Researcher: An aspartate in a loop of this target, a KTSC domain-containing protein from Pseudomonadota, sits ringed by heavy-chain residues of an antibody Fv.

The target sequence: MEMKLVNAGKLRAIGYDAGGRILRVEFDDRRLVEYAGVPSETWRRLSTAGSMWSFFRDNIEDEYAARRVK

The starting Fv: VH: QVQLQQSGPELVRPGVSVKISCKGSGYKFINHYMHWVKQSHAESLEWIGVIFILNGEINYNQKFKDKATMTVDISSSTAYLELARLTSEDSAIYYCARMKSGIFSFAYWGQGTLVTVSS VL: DIVMTQTPKFLLVSAGDKVTITCKASQSIDDKLTWYQQKPGQSPKLLIYYASNRFTGVPDRFTGSGYGTDFTFTISTVQAEDLAVYFCQQNEDEVLTFGGGTKVEIK

Backbone model:
């Protein structure tokens, strides 16, 4: 999946796989985490948010199951 | 606020089955995994398995695959653990637990369900 | 399965003492180690995740360190309310495993 560099708070990069509904996040400490079942509308709101870190923390961080990729 | 509420204690005879419940509230139940953990005594925690609520995907600890059956009822936000053909070795406290996403650690635990198998 | 060997099994200490607990993994788990506290009659409570990060609301006296196979958990100045069993747990493998626990009692 393609990653977009954002450097927004603790978010270094974000990417989305619409077919799998997977949000991939690279944090500023270079951990890579995938969130499952994330709707495309949630991706759209994150990717256009004025404060991506605040949106992520409030709407994604503990709202979807996650796995650590790296 | 995330809460996991389990069914009450069970006192049962050997050879029967028991089904315990764990109701999740304060979060979107369907979006998460549910784990089950056995505590046989104060210093013994064993992971039973995990179910992903959204798609029903299950991974059992092989030790428990012939003992435990995990199911969910999405409409009631309730997970179940069924324990078959009970013996005294199944006497334990059983917990449901949910990880906090992103940190991969059990931040949320049910209060535990004591299962006692009488001889 | 990844075996988690936790030592010591038991500590009897005085308030104000330093407590050190060790957890050793049978193979590398990188930083994927969690520490829990379980007070008598309660469910486990999350203290430390990713080997060294305190969970929200956890006092500064609780610390963790380590990477790979060797991990350490420390209570810098133990207090009476710290009487509990402490567990490590690995999250590297599909099958999650816990250490055998360390019971900490306060004189």
């Amino acid at each position: 999946m393609e990653m977009k560099l954002v450097n927004a708070g603790k978010l270094r990069a974000i990417g989305y796989d619409a077919g799998g509904r997977i949000l991939r996040v690279e944090f500023d400490d270079r951990r890579l985490v995938e969130y499952a079942g994330v709707p495309s509308e949630t991706w759209r709101r994150l990717s256009t948010a004025g404060s991506m870190w605040s949106f992520f923390r409030d709407n994604i961080e503990d709202e979807y199951a996650a796995r650590r990729v790296k | 606020q995330v809460q996991l509420q389990q069914s009450g204690p069970e006192l049962v005879r050997p050879g029967v089955s028991v089904k315990i419940s764990c109701k999740g509230s304060g979060y979107k139940f369907i979006n998460h995994y549910m784990h089950w953990v056995k505590q046989s005594h104060a210093e013994s925690l064993e992971w039973i398995g995990v179910i992903f609520i959204l798609n029903g995907e299950i991974n059992y600890n092989q030790k428990f695959k012939d003992k435990a059956t995990m199911t969910v009822d999405i409409s009631s936000s309730t997970a179940y653990l069924e324990l078959a053909r009970l013996t005294s070795e199944d006497s334990a406290i059983y917990y449901c637990a949910r990880m906090k996403s992103g940190i991969f650690s059990f931040a949320y635990w049910g209060q535990g369900t004591l299962v006692t198998v009488s001889s | 399965d990844i075996v988690m060997t936790q030592t010591p099994k038991f500590l009897l200490v005085s308030a104000g003492d330093k407590v050190t607990i060790t957890c050793k993994a049978s193979q590398s788990i990188d930083d994927k180690l969690t520490w829990y506290q379980q007070k008598p009659g309660q469910s486990p409570k999350l203290l430390i995740y990713y080997a060294s990060n305190r969970f929200t609301g956890v006092p500064d006296r609780f610390t963790g360190s380590g990477y790979g196979t060797d991990f350490t958990f420390t209570i810098s100045t133990v207090q009476a309310e710290d009487l509990a069993v402490y567990f490590c747990q690995q999250n590297e493998d599909e099958v999650l495993t816990f250490g055998g626990g360390t019971k900490v009692e306060i004189k």

Modeller: That is target D62, numbering sequentially along each chain rather than by an antibody scheme. Heavy-chain R98 and K100 form salt bridges with it, while the light chain meets target R68 on a nearby strand. Every structure and change in binding here is computed, not measured.

Researcher: In the first trial, how does binding shift, if at all, with heavy-chain S101D?

Modeller: It is predicted to shift downward. This CDR-H3 serine hydrogen-bonds to the backbone of target Y64 and, through its own backbone, to D62. The variant has no reliable placement, though repulsion from the acidic loop is a plausible cause. The start remains the running best.

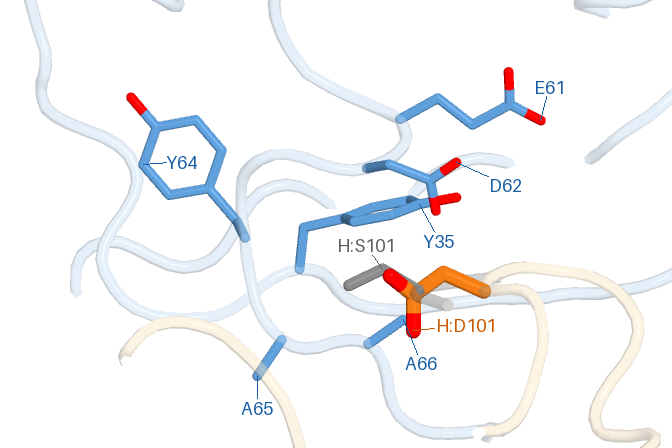
Heavy-chain S101D, with the old side chain gray, the new one orange, and target residues including D62 and Y64 blue. Dashes in these pictures mark polar contacts in a single prediction; only those that persist from model to model count as bonds in the text.

Researcher: Does light-chain K32Y give the target a stronger partner?

Modeller: Yes, a stronger one in the prediction, and it is carried forward. Both residues rest against target R68 from CDR-L1. That arginine gains a hydrogen bond to the light-chain N91 backbone and loses its salt bridge with light-chain D31. Removing a positive charge beside it probably helps.

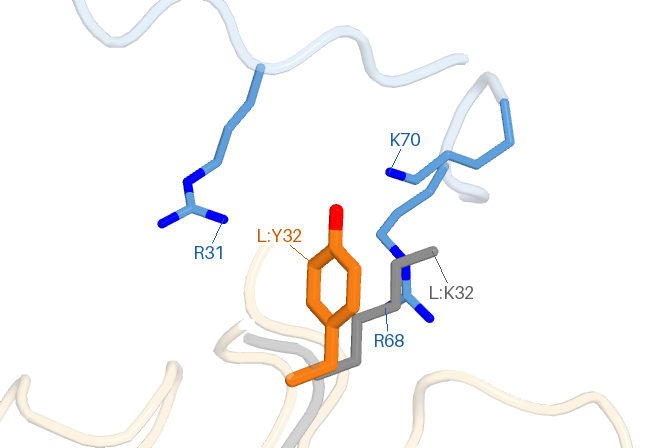
Light-chain K32Y with target R31, R68 and K70.

Researcher: Rank heavy-chain F104E against the running best.

Modeller: The running best is predicted to bind more strongly, and stays. The CDR-H3 phenylalanine lies across target V33, A66, R67 and R68. Glutamate keeps the arginines and hydrogen-bonds to the R68 backbone, but leaves V33 and A66. Light-chain D31 regains its bridge, yet heavy-chain contacts with target D62 and A65 are lost, and the losses seem to dominate.

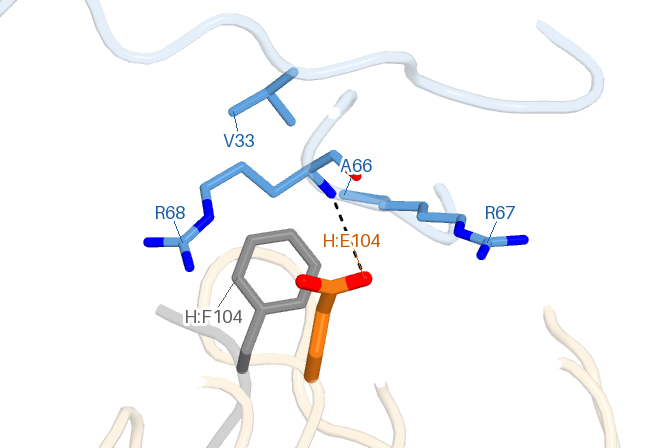
Heavy-chain F104E with target V33, A66, R67 and R68.

Researcher: What does light-chain E92D do to binding?

Modeller: Predicted binding is about the same, so E92 stays. Either acid in this CDR-L3 position only grazes target R68, leaving little for shortening to disturb.

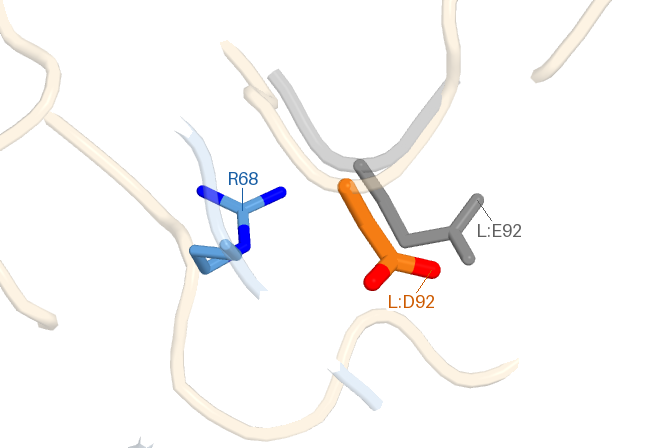
Light-chain E92D with target R68.

Researcher: Does heavy-chain G102Y make a stronger partner?

Modeller: No, a weaker one as modelled, and it is dropped. The CDR-H3 glycine only brushes target Y35 and A66, whereas tyrosine meets F27 and hydrogen-bonds to D29. Those added contacts do not explain the decline.

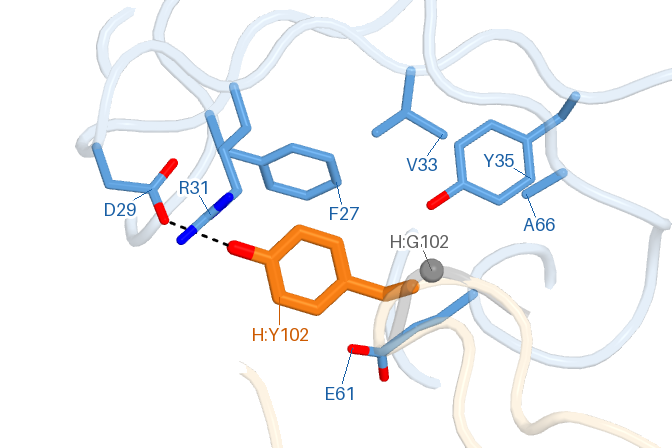
Heavy-chain G102Y with target F27, D29, Y35 and A66.

Researcher: Which binds more strongly, heavy-chain S101M/F104Q or the running best?

Modeller: The running best, by a large predicted margin. The pair removes both the hydroxyl that bonds to target Y64 and the ring covering V33 and A66. No dependable complex emerges, and the blame cannot be divided between the mutations.

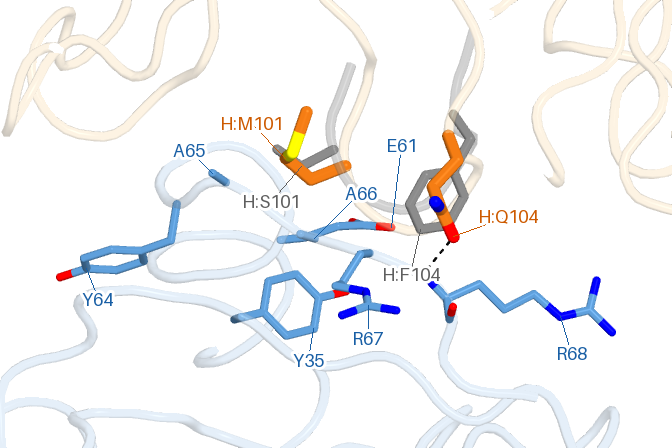
Heavy-chain S101M/F104Q with target Y64, A66, R67 and R68.

Researcher: How does binding respond to heavy-chain H32L/G102F?

Modeller: It falls sharply in the prediction, so neither is kept. In CDR-H1, H32 hydrogen-bonds to the target D62 backbone and lies against E63 and Y64. Leucine cannot make that bond, and phenylalanine adds bulk at 102. Either could matter, but the variant's position is too uncertain to tell.

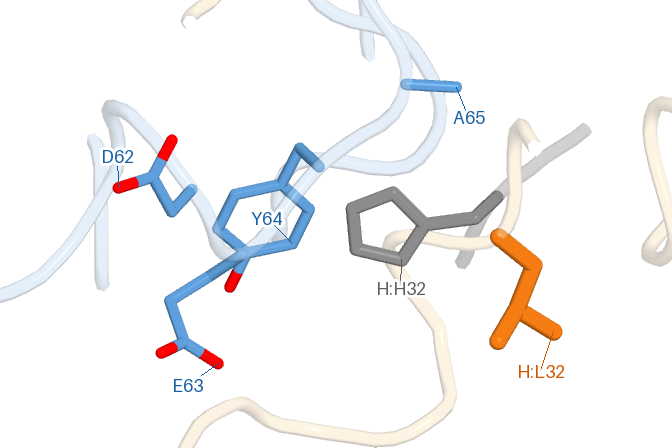
Heavy-chain H32L with target D62, E63, Y64 and A65.

Researcher: Is heavy-chain M99E/F104E a stronger partner than the running best?

Modeller: Yes, it is predicted to be, and both mutations are carried forward. In CDR-H3, M99 hardly reaches target D62, while E99 forms a salt bridge with R67. E104 again gives up target V33 and A66 and bonds to the R68 backbone. Heavy-chain Y33 now leans on R67, and light-chain D31 bridges to R68, although light-chain contacts with target R31 and the heavy-chain H32 bond to D62 disappear. Since F104E alone does worse on the same background, M99E appears to make the difference, but it is never tried alone.

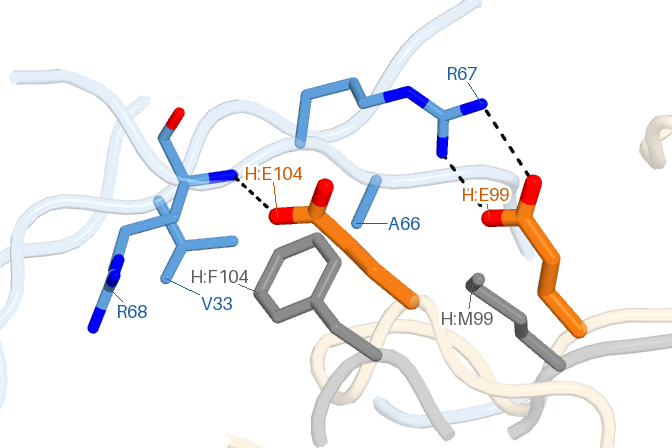
Heavy-chain M99E/F104E with target V33, A66, R67 and R68.

Researcher: Where does heavy-chain Y108F rank?

Modeller: Below the running best in predicted binding, so this CDR-H3 tyrosine stays. Its hydroxyl hydrogen-bonds to target D62, which phenylalanine scarcely reaches. Heavy-chain K100 also loses its bridge to D62, suggesting that the hydroxyl supports a wider network.

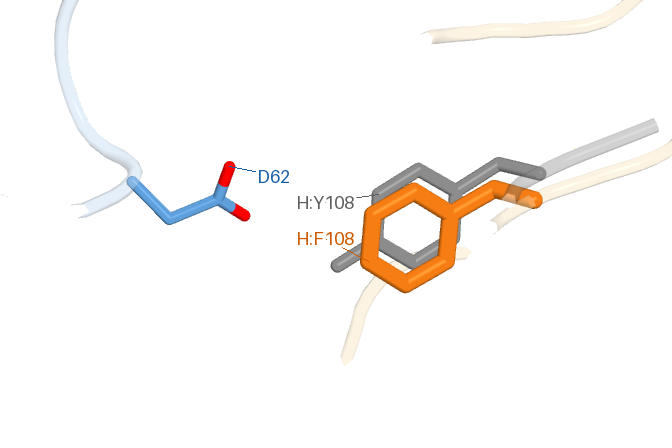
Heavy-chain Y108F with target D62.

Researcher: Does binding shift with heavy-chain S101R?

Modeller: It shifts far downward in the prediction, and serine stays. In the running best, serine fits against target D62 and hydrogen-bonds to it and to the Y64 backbone. Arginine yields no trustworthy arrangement. Its charge should suit the acidic loop, so its size is the likelier problem.

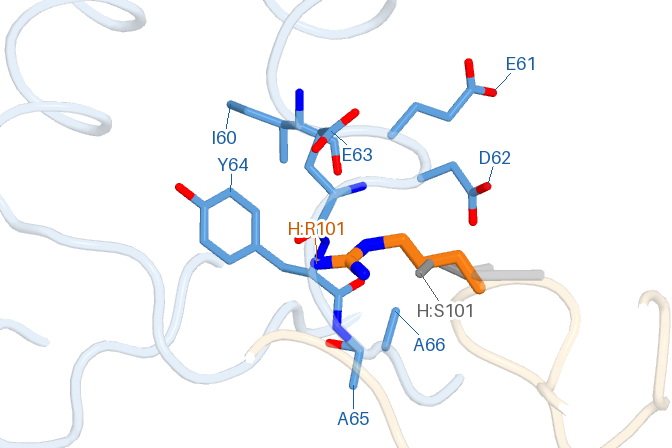
Heavy-chain S101R laid onto the earlier design's pose, with target E61, D62 and Y64.

Researcher: Does the target get a stronger partner from heavy-chain K100R?

Modeller: Yes, as modelled, and it becomes the running best. Lysine bridges to target D62, while arginine lies against D62 and bridges to both it and E61. Its broad charged group probably suits the neighbouring acids. Light-chain Y50 also regains contact with target R31.

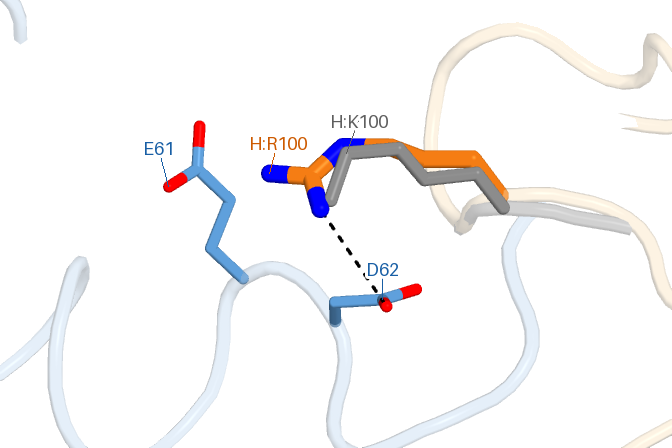
Heavy-chain K100R with target E61 and D62.

Researcher: Rank heavy-chain F52L/light-chain Y50E against the running best.

Modeller: The running best has the stronger computed binding, and stays. In CDR-H2, F52 covers target A36 and A65, whereas leucine just skims A65. In CDR-L2, Y50 rests on target R31 and R68, and glutamate forms salt bridges with both. Lost aromatic packing may outweigh those bridges, but neither mutation is isolated.

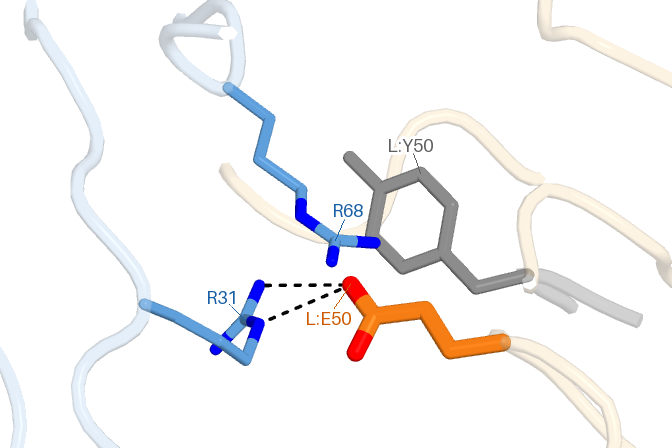
Light-chain Y50E with target R31 and R68.

Researcher: Which way, if either, does heavy-chain R100H move binding?

Modeller: Downward in the prediction, so arginine stays. Histidine still touches target D62, but the bridges to E61 and D62 vanish, as expected of a shorter, mostly neutral side chain.

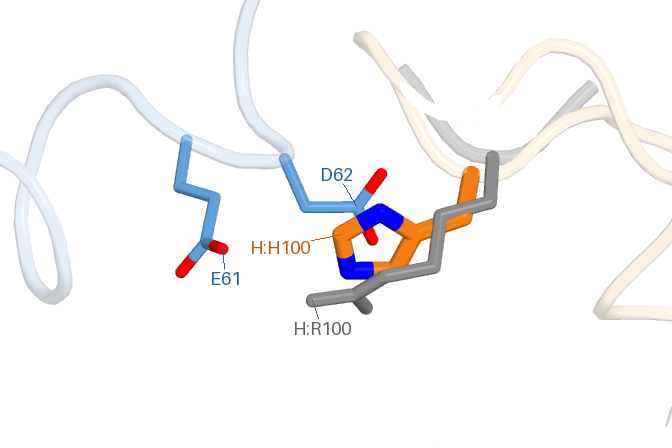
Heavy-chain R100H with target E61 and D62.

Researcher: Is heavy-chain G102P a stronger partner?

Modeller: Yes, it is modelled as stronger, and is kept. Glycine makes only glancing contact with target V33, Y35 and A66, while proline settles against V33 and E61. Heavy-chain S101 gains a hydrogen bond to the A66 backbone, though heavy-chain R100 loses its E61 bridge. Proline may stiffen the loop and fill space without tyrosine's bulk.

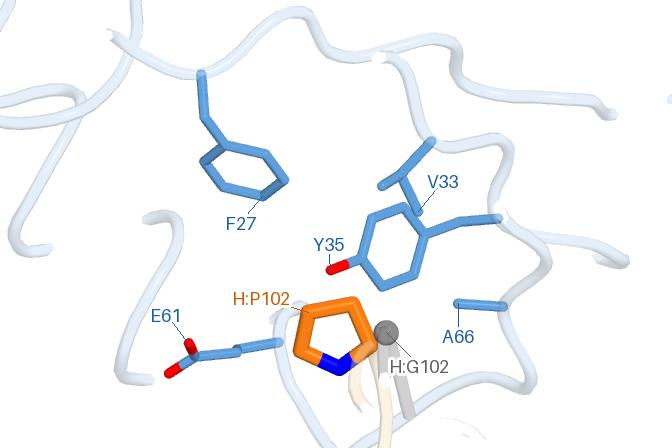
Heavy-chain G102P with target V33, Y35, E61 and A66.

Researcher: Which binds more strongly, heavy-chain L54W or the running best?

Modeller: The running best, according to the prediction. The CDR-H2 leucine is just within reach of target G37, and tryptophan lies against G37 and R21. The extra contact leaves this result unexplained.

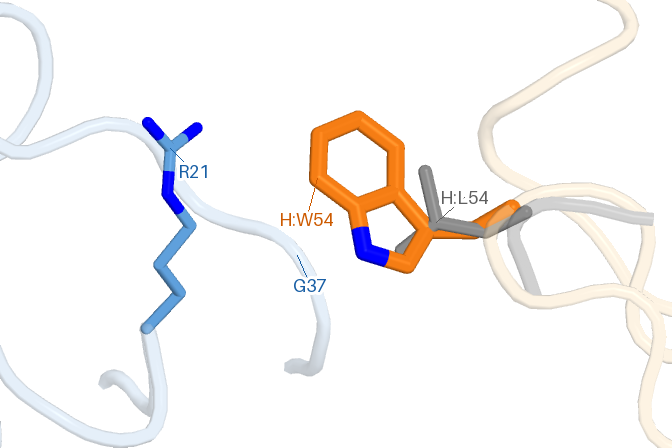
Heavy-chain L54W with target R21 and G37.

Researcher: Which design is best overall?

Modeller: The one with heavy-chain M99E/K100R/G102P/F104E and light-chain K32Y. It is predicted to bind far better than the start, with a confidently modelled interface.

Its sequence: VH: QVQLQQSGPELVRPGVSVKISCKGSGYKFINHYMHWVKQSHAESLEWIGVIFILNGEINYNQKFKDKATMTVDISSSTAYLELARLTSEDSAIYYCARERSPIESFAYWGQGTLVTVSS VL: DIVMTQTPKFLLVSAGDKVTITCKASQSIDDYLTWYQQKPGQSPKLLIYYASNRFTGVPDRFTGSGYGTDFTFTISTVQAEDLAVYFCQQNEDEVLTFGGGTKVEIK

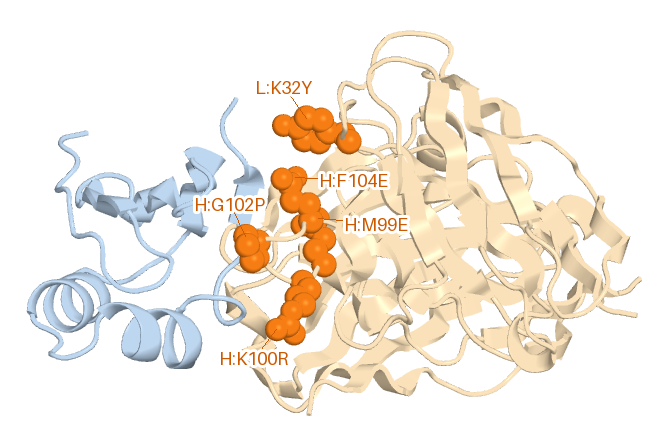
The whole final complex, with the target pale blue, the binder pale orange, and side chains that differ from the start as orange spheres.

Researcher: What does this target want from a binder?

Modeller: The predictions favor matching charge to each part of the site. Around target D62, that means heavy-chain arginines at 98 and 100, supported by the Y108 hydroxyl and a small serine at 101. Target R67 pairs with heavy-chain E99 and E104, while target R68 and K70 pair with light-chain D31 and E92, respectively, and both rest against light-chain Y32. Compact proline is favored at heavy-chain 102. Heavy-chain N31, H32, Y33 and F52 cover the target from E63 to A65, and light-chain Y50 lies on R68.

The predictions disfavor charged or long side chains at heavy-chain 101, large aromatics at 102 or 54, losing the charge at 100 or the hydroxyl at 108, and glutamate at 104 without E99. Added contacts alone do not ensure better predicted binding.